Q: The target is protein EsaB from Chromobacterium; the chain used may be one domain of it.
Target sequence: MSKAFDPAQTLRWLSRRLASPQWSQGGLALEGALGERPARARRFDDGPTLALRLEAGEDDARRVCLSLAATEEALDDAAYLAGGRLWLLRRYPPCLTETELELLLKQQLALAQLLERKPEGQAAARPLPGSYA
Starting binder sequence: MSDDAELAEIRAPLRRRSAGEDLADVIDEAIAAIRRVYADLGLPDGEFLLKPPNEVDGRPLYFEAEADVPDPEQKDELEAALERAFRELR

This is the structural model for those sequences.
């Protein structure tokens, strides 16, 4: 039987996957990196959030928000601007199994890569081949 | 950029959604309005959330601002200022 994680257990699960994990705010906030990508997680009663830093800045905010609005799978995603950099923020459900967490995290990482695609040379660009992350 | 500051959800809904209005322009105006409010209140280069609607669930187009504020007492002041600024947008 798959065991579901509450928000605190989810953050502990994330901390084991992060490089250089650092806790703050009495254990309510967690920072680190997934690979080379900076990540910030916070604990909330209605589900933890995970923010992944994008290789995109404030000048890209319009494009990123438009991409999110057009992405049917991004219902719980938002663009979060902090320190001149955009982050892809997702609220996770408050009760998830490890397998569900792995799937959602993989999907969020894929979306982050998609949103970072070079804006230059993209004017009137060809449609993306199919729908995939 | 991560301090001891708490992320507070402050909703400042966009009051105008019209057919034919360019979403990109609305996004640009919202970002500019949020930046001005932060500067006017003396808040640091703020953290905020832009959540465009997703048509899959049928929600209309709107934006929310979320701010990482130093304390909860500033939340009401920031929310009121954002609400005023968004009311002034076309």
Structures and binding effects alike are computed, the effects from a model's rating of each interface, and nothing here is measured. The first variant carries M1S, at the start of the binder's N-terminal loop. What does M1 touch, and what does the replacement do?

A: No contacts can be assigned to M1, because the starting binder has no reliable predicted placement on the target. M1S is predicted to be neutral, so the parent sequence stays as it is. S1 has no dependable placement either, so the contacts cannot explain the result.

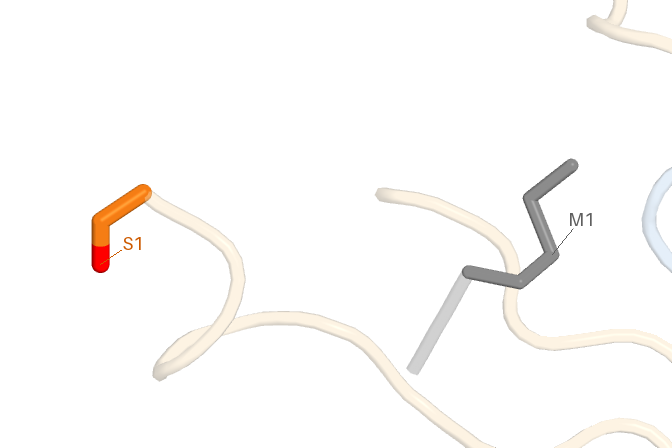
M1S, with the old side chain in gray and the new one in orange; target residues would be blue, but none is close enough to be drawn. Only one of the repeated predictions is pictured each time, with dashes for its possible hydrogen bonds; a bond that most other predictions lack is treated as absent in the text.

Q: Next come L49A, in the binder's second strand, and E66W, in its fifth. What happens when both are made together?

A: The old contacts are again unknown, for the same reason. Together the two replacements are predicted to improve binding by a large margin, and both are carried into the parent sequence. The model now places the binder with confidence: A49 sits against the target's Y80, and W66 lies against the target's R42, Y80 and L89. A broad aromatic side chain probably suits that patch, but the pair is not separated, so neither replacement can claim the gain.

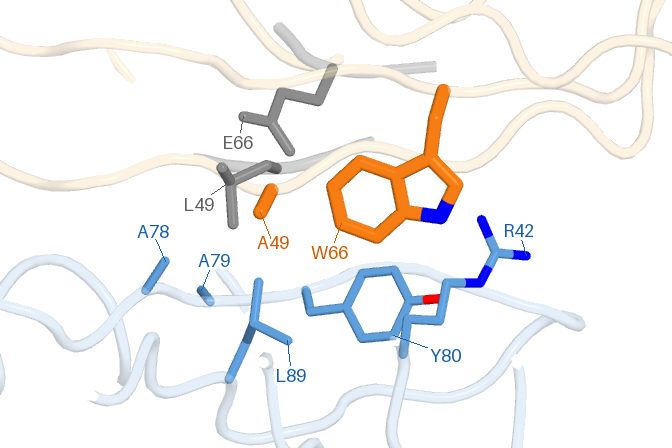
L49A and E66W, shown with the target's R42, A78, A79, Y80 and L89.

Q: Now K51R in strand 2 and E64R in strand 5. K51 makes only slight contact with the target's L75, D76, D77 and A78, while E64 forms a salt bridge with the target's R91. Does swapping both for arginine help?

A: The variant is predicted to be neutral, and the parent sequence is kept. R51 gains a salt bridge with the target's D76 and a side-chain hydrogen bond to the backbone of L75. R64, however, puts a positive charge near the target's R91, where there had been an attractive pair. A gain at one position may be offsetting a loss at the other.

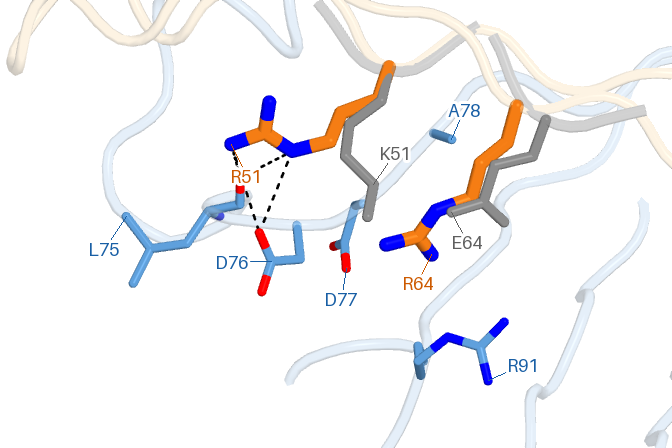
K51R and E64R, shown with the target's L75, D76, D77, A78 and R91.

Q: What about A49I? A49 rests against the target's Y80.

A: This single replacement is predicted to impair binding, so alanine stays. I49 still touches Y80 and adds the target's L89, yet two salt bridges vanish elsewhere: the binder's E47 with the target's R42, and the binder's E64 with the target's R91. The larger side chain may be crowding a tight spot and disturbing its neighbors.

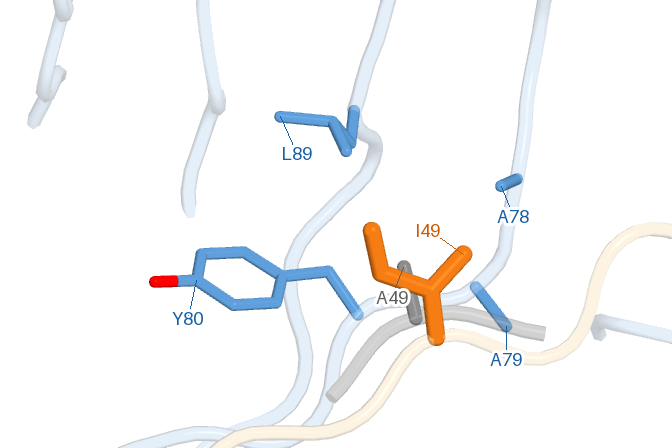
A49I, shown with the target's A78, A79, Y80 and L89.

Q: Consider E47R and K51Q, both in strand 2. E47 has salt bridges with the target's R40 and R42, a hydrogen bond to Y80, and packing against Y80 and A82. K51 is still only grazing L75 to A78. How does this pair fare?

A: It is predicted to be strongly deleterious, and neither replacement is kept. R47 still packs on the target's Y80 and A82 but now faces R40 and R42 with a like charge. Q51 does gain a hydrogen bond to the backbone of the target's L75 and packing on A78. Charge repulsion around position 47 is the likelier culprit, though the two replacements are not tested apart.

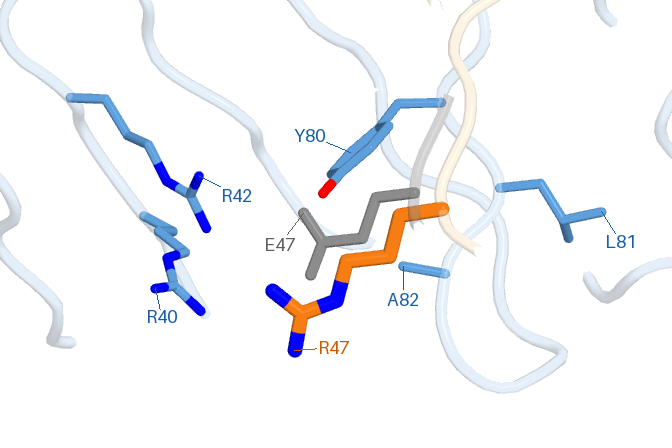
E47R, shown with the target's R40, R42, Y80, L81 and A82.

Q: D25E, in the binder's first helix, is paired with K51M in strand 2. D25 lightly touches the target's R62, and K51 has the same weak contacts as before. Better or worse?

A: The pair is predicted to improve binding, and both replacements join the parent sequence. M51 packs against the target's A78, whereas E25 has no steady contact with the target. A nonpolar side chain beside an alanine is a plausible source of the gain, but D25E was never tried alone, so its share is unknown.

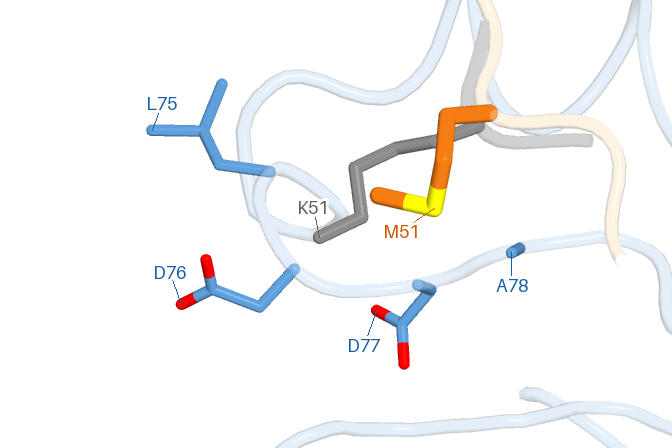
K51M, shown with the target's L75, D76, D77 and A78.

Q: E47D shortens the acid in strand 2, and P52V changes the loop just after that strand. E47 keeps its salt bridges to R40 and R42 and its contacts with Y80 and A82; P52 packs on the target's C65, L68 and A69. What follows?

A: Binding is predicted to be impaired, and the parent sequence is unchanged. D47 keeps the hydrogen bond to Y80 and the packing but loses both salt bridges, perhaps because its side chain is shorter. V52 no longer reaches the target's L68. Either change could matter. The binder's N54 picks up a hydrogen bond to the backbone of the target's T71, which evidently does not compensate.

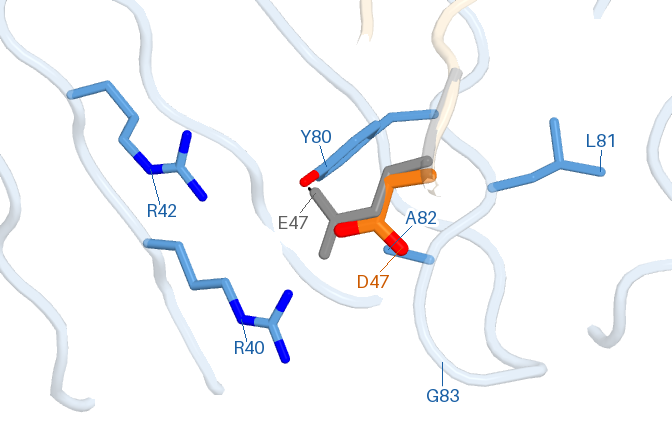
E47D, shown with the target's R40, R42, Y80, L81, A82 and G83.

Q: R35M sits in helix 1 and E64P in strand 5. Each old residue holds a salt bridge, R35 with the target's E58 and E64 with the target's R91. What if both go?

A: This variant is predicted to be strongly deleterious and is dropped. The model no longer places the binder reliably, so no new contacts can be read. Both replacements remove a charge, and proline is also a poor fit within a strand, which may be the greater harm; the pair leaves that open.

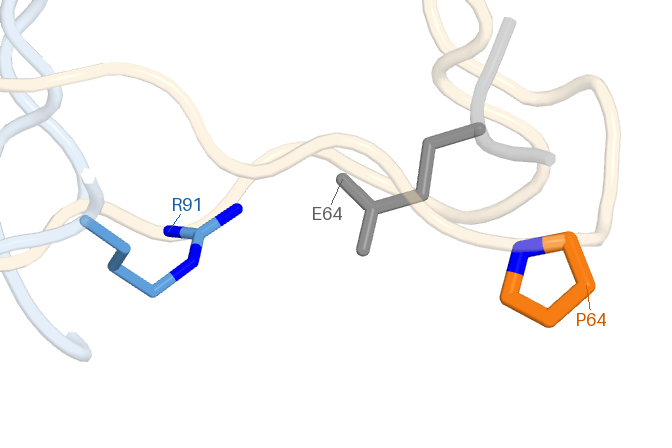
E64P, with the variant laid onto the earlier design's pose, shown with the target's R91.

Q: L23F is in helix 1 and R59E in strand 4. L23 packs on the target's L66, and the side chain of R59 hydrogen-bonds to the backbone of the target's L75. Is there room for a larger ring and a reversed charge?

A: The two together are predicted to impair binding, so L23 and R59 remain. F23 makes only fleeting contact with L66, and E59 makes no steady contact at all. The ring may simply be the wrong shape for the space leucine filled, but the lost hydrogen bond could weigh as much.

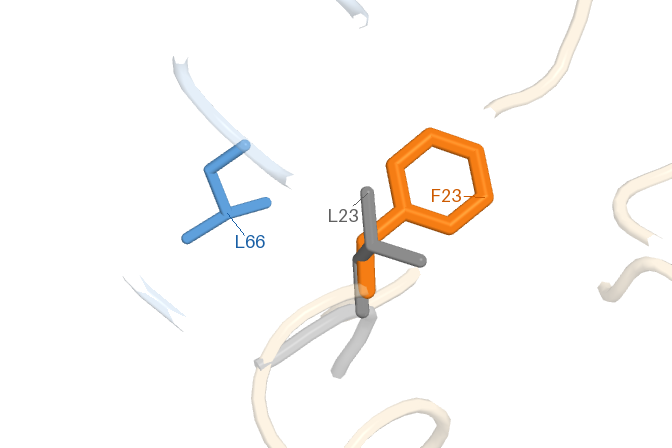
L23F, shown with the target's L66.

Q: E47Q and F48M are neighbors in strand 2. E47 has its salt bridges to R40 and R42 plus its contacts with Y80 and A82; F48 packs on the target's L81 and pairs with it backbone to backbone. Does removing the charge and the ring matter?

A: Yes, the pair is predicted to be deleterious, and the parent sequence stands. Q47 keeps the hydrogen bond to Y80 and the packing, but being uncharged it has no salt bridge to either arginine. M48 retains both kinds of contact with L81. The missing charge is therefore the more visible loss, although an effect of M48 cannot be excluded.

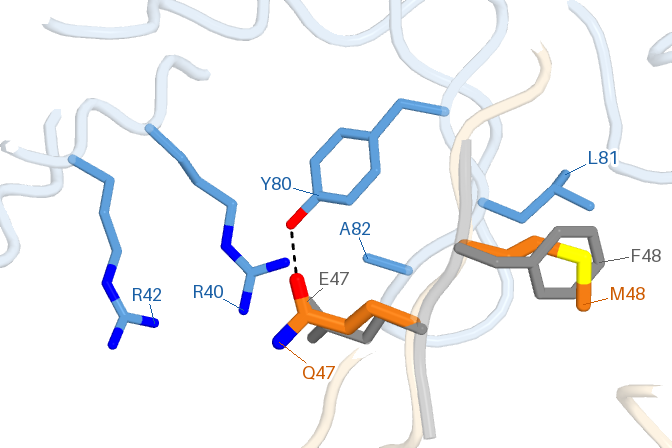
E47Q and F48M, shown with the target's R40, R42, Y80, L81 and A82.

Q: M51R returns to strand 2, where M51 packs on the target's A78. What does a positive charge do there now?

A: On its own, the replacement is predicted to be beneficial, and R51 enters the parent sequence. It still packs on A78 and adds a salt bridge with the target's D76, so opposite charges are the likely reason. Nearby, the binder's R11 now packs on the target's R91, and W66 reaches A78 and R91, while E64 gives up its salt bridge with R91.

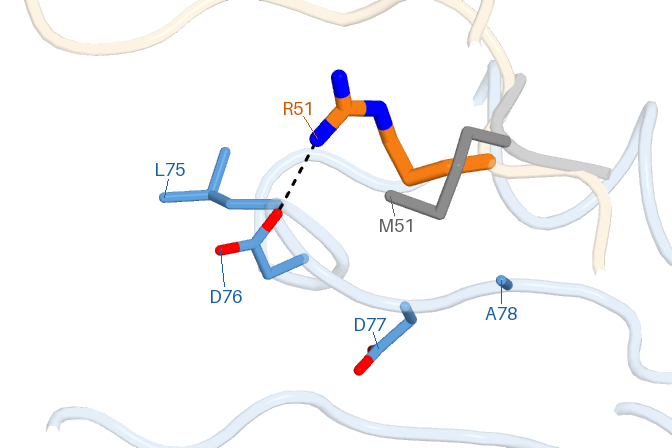
M51R, shown with the target's L75, D76, D77 and A78.

Q: E9R in strand 1 is combined with E64R in strand 5. E9 packs on the target's F44 and forms a salt bridge with R91; E64 now has no steady contact. What is the effect?

A: A large loss of binding is predicted, and neither arginine is kept. R9 has no steady contact, and R64 brings a like charge close to the target's R91. The binder's R11 also loses its salt bridge with the target's D46. Replacing acids with bases near R91 is probably unfavorable, but this variant does not say which position matters more.

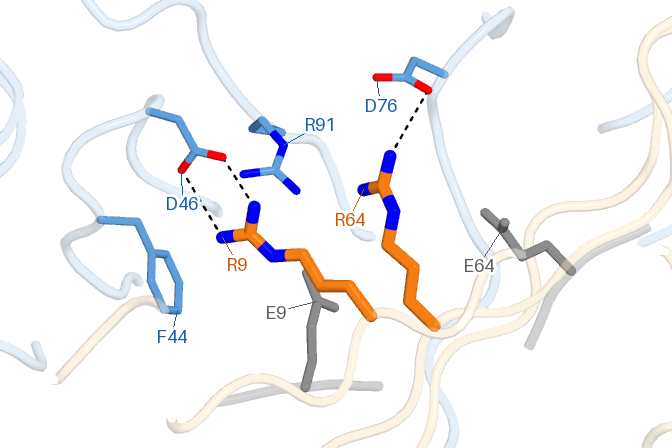
E9R and E64R, with the old binder laid onto the new pose, shown with the target's F44, D46, D76 and R91.

Q: L7S, in the N-terminal loop, comes with E9I in strand 1. L7 packs on the target's F44, as does E9, which also pairs with R91. Could a greasier residue at 9 make up for a polar one at 7?

A: Not according to the prediction, which is again strongly deleterious; the parent sequence keeps L7 and E9. S7 makes no steady contact, and I9 still packs on F44 but cannot form a salt bridge with R91. Small, polar serine is a weak partner for an aromatic ring, so both changes plausibly cost something.

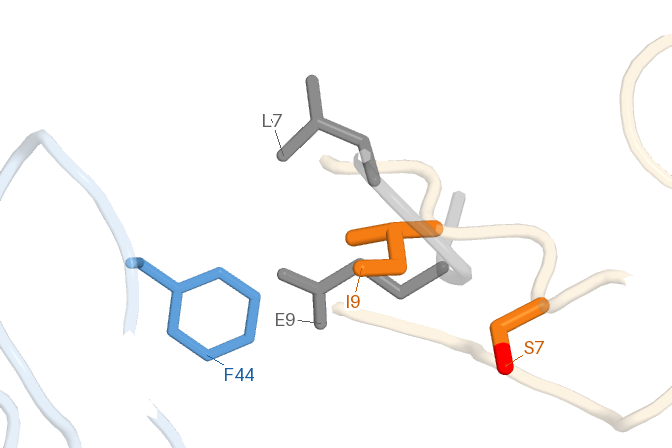
L7S and E9I, with the old binder laid onto the new pose, shown with the target's F44.

Q: E47D is back, this time with E64R. In the present parent sequence E47 pairs with R40 alone, while still contacting Y80 and A82, and E64 touches nothing steadily. How does this combination do?

A: It is predicted to impair binding severely, and it is not adopted. D47 loses the salt bridge with R40 but keeps its Y80 and A82 contacts, and R64 sits near the target's R91 with the same charge. Both changes look electrostatically unfavorable, and this variant cannot divide the blame.

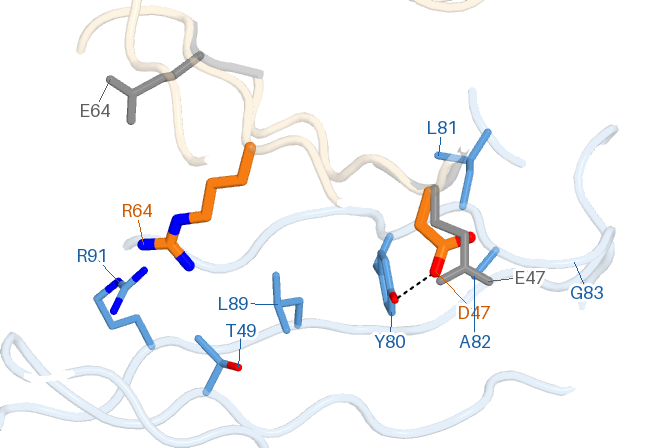
E47D and E64R, shown with the target's T49, Y80, L81, A82, G83, L89 and R91.

Q: Then take E64R alone, starting from an E64 with no steady contact. Is it harmful by itself?

A: By itself it is predicted to be strongly deleterious, so E64 stays. R64 does form a salt bridge with the target's D76, but it also crowds R91 with a like charge. The binder's E9 loses its packing on F44, R11 its packing on R91, and I31 its packing on L81. Repulsion from R91 is a reasonable explanation for the disturbance.

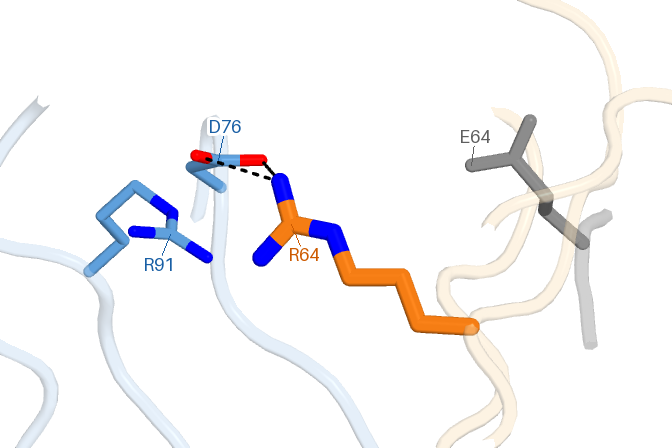
E64R, with the old binder laid onto the new pose, shown with the target's D76 and R91.

Q: A5G, in the N-terminal loop, is joined to E47D. A5 barely meets the target's L28, and E47 has its salt bridge with R40 and its contacts with Y80 and A82. What is the verdict?

A: The pair is predicted to be strongly deleterious, and the parent sequence is retained. G5 has no steady contact, yet D47 keeps every contact listed for E47. The binder's R11 and I31 do lose their packing on the target's R91 and L81. The contacts at the two changed positions do not explain so large a drop.

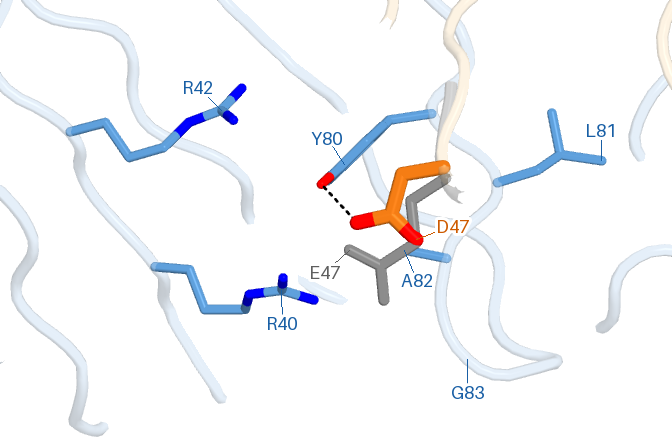
E47D, shown with the target's R40, R42, Y80, L81, A82 and G83.

Q: Which sequence is best overall?

A: It is the starting binder with D25E, L49A, K51R and E66W, predicted to bind far better than the start.
Final binder sequence: MSDDAELAEIRAPLRRRSAGEDLAEVIDEAIAAIRRVYADLGLPDGEFALRPPNEVDGRPLYFEAWADVPDPEQKDELEAALERAFRELR

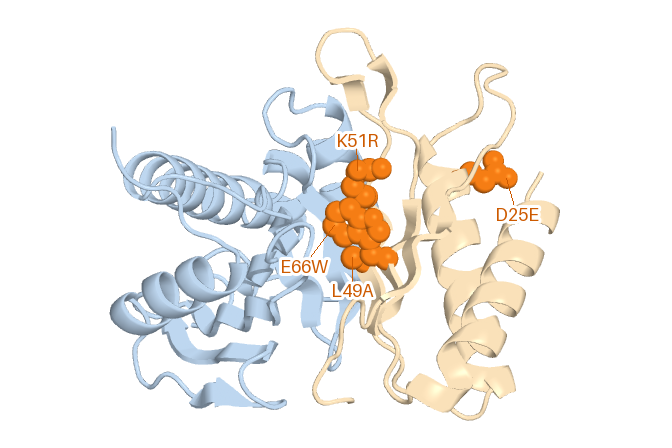
The whole final complex, with the target in pale blue, the binder in pale orange, and the side chains that differ from the start as orange spheres.

Q: So what does this target want from a binder?

A: The predictions favor a strand that runs along the target's A78 to A82, with the backbones of the binder's F48 and L50 bonded to those of L81 and A79. Position 49 there wants to be small, since isoleucine does worse than alanine. Position 47 wants glutamate: every variant with arginine, glutamine or aspartate there is predicted to be worse, though each also carried a second replacement. Position 51 favors arginine, which can pair with D76.

Beside the strand, nonpolar residues do the covering. L23, I27 and I31 in the helix meet the target's R62, C65, L66 and L81, P52 meets C65, L68 and A69, and L7 meets F44. W66 spans A78, L89 and R91, and its arrival coincided with the largest gain, shared with L49A.

Charge needs matching throughout. The target's arginines favor acids, as with E9 near R91, D28 near R62 and D68 near R42, while its acids favor bases, as with R11 near D46 and R35 near E58. The clearest thing to avoid is arginine at 64, close to R91: it is strongly unfavorable alone in the later parent sequence, though neutral earlier when paired with K51R. Proline at 64, serine at 7 and the loss of E9's charge also look risky, but each was seen only in combination.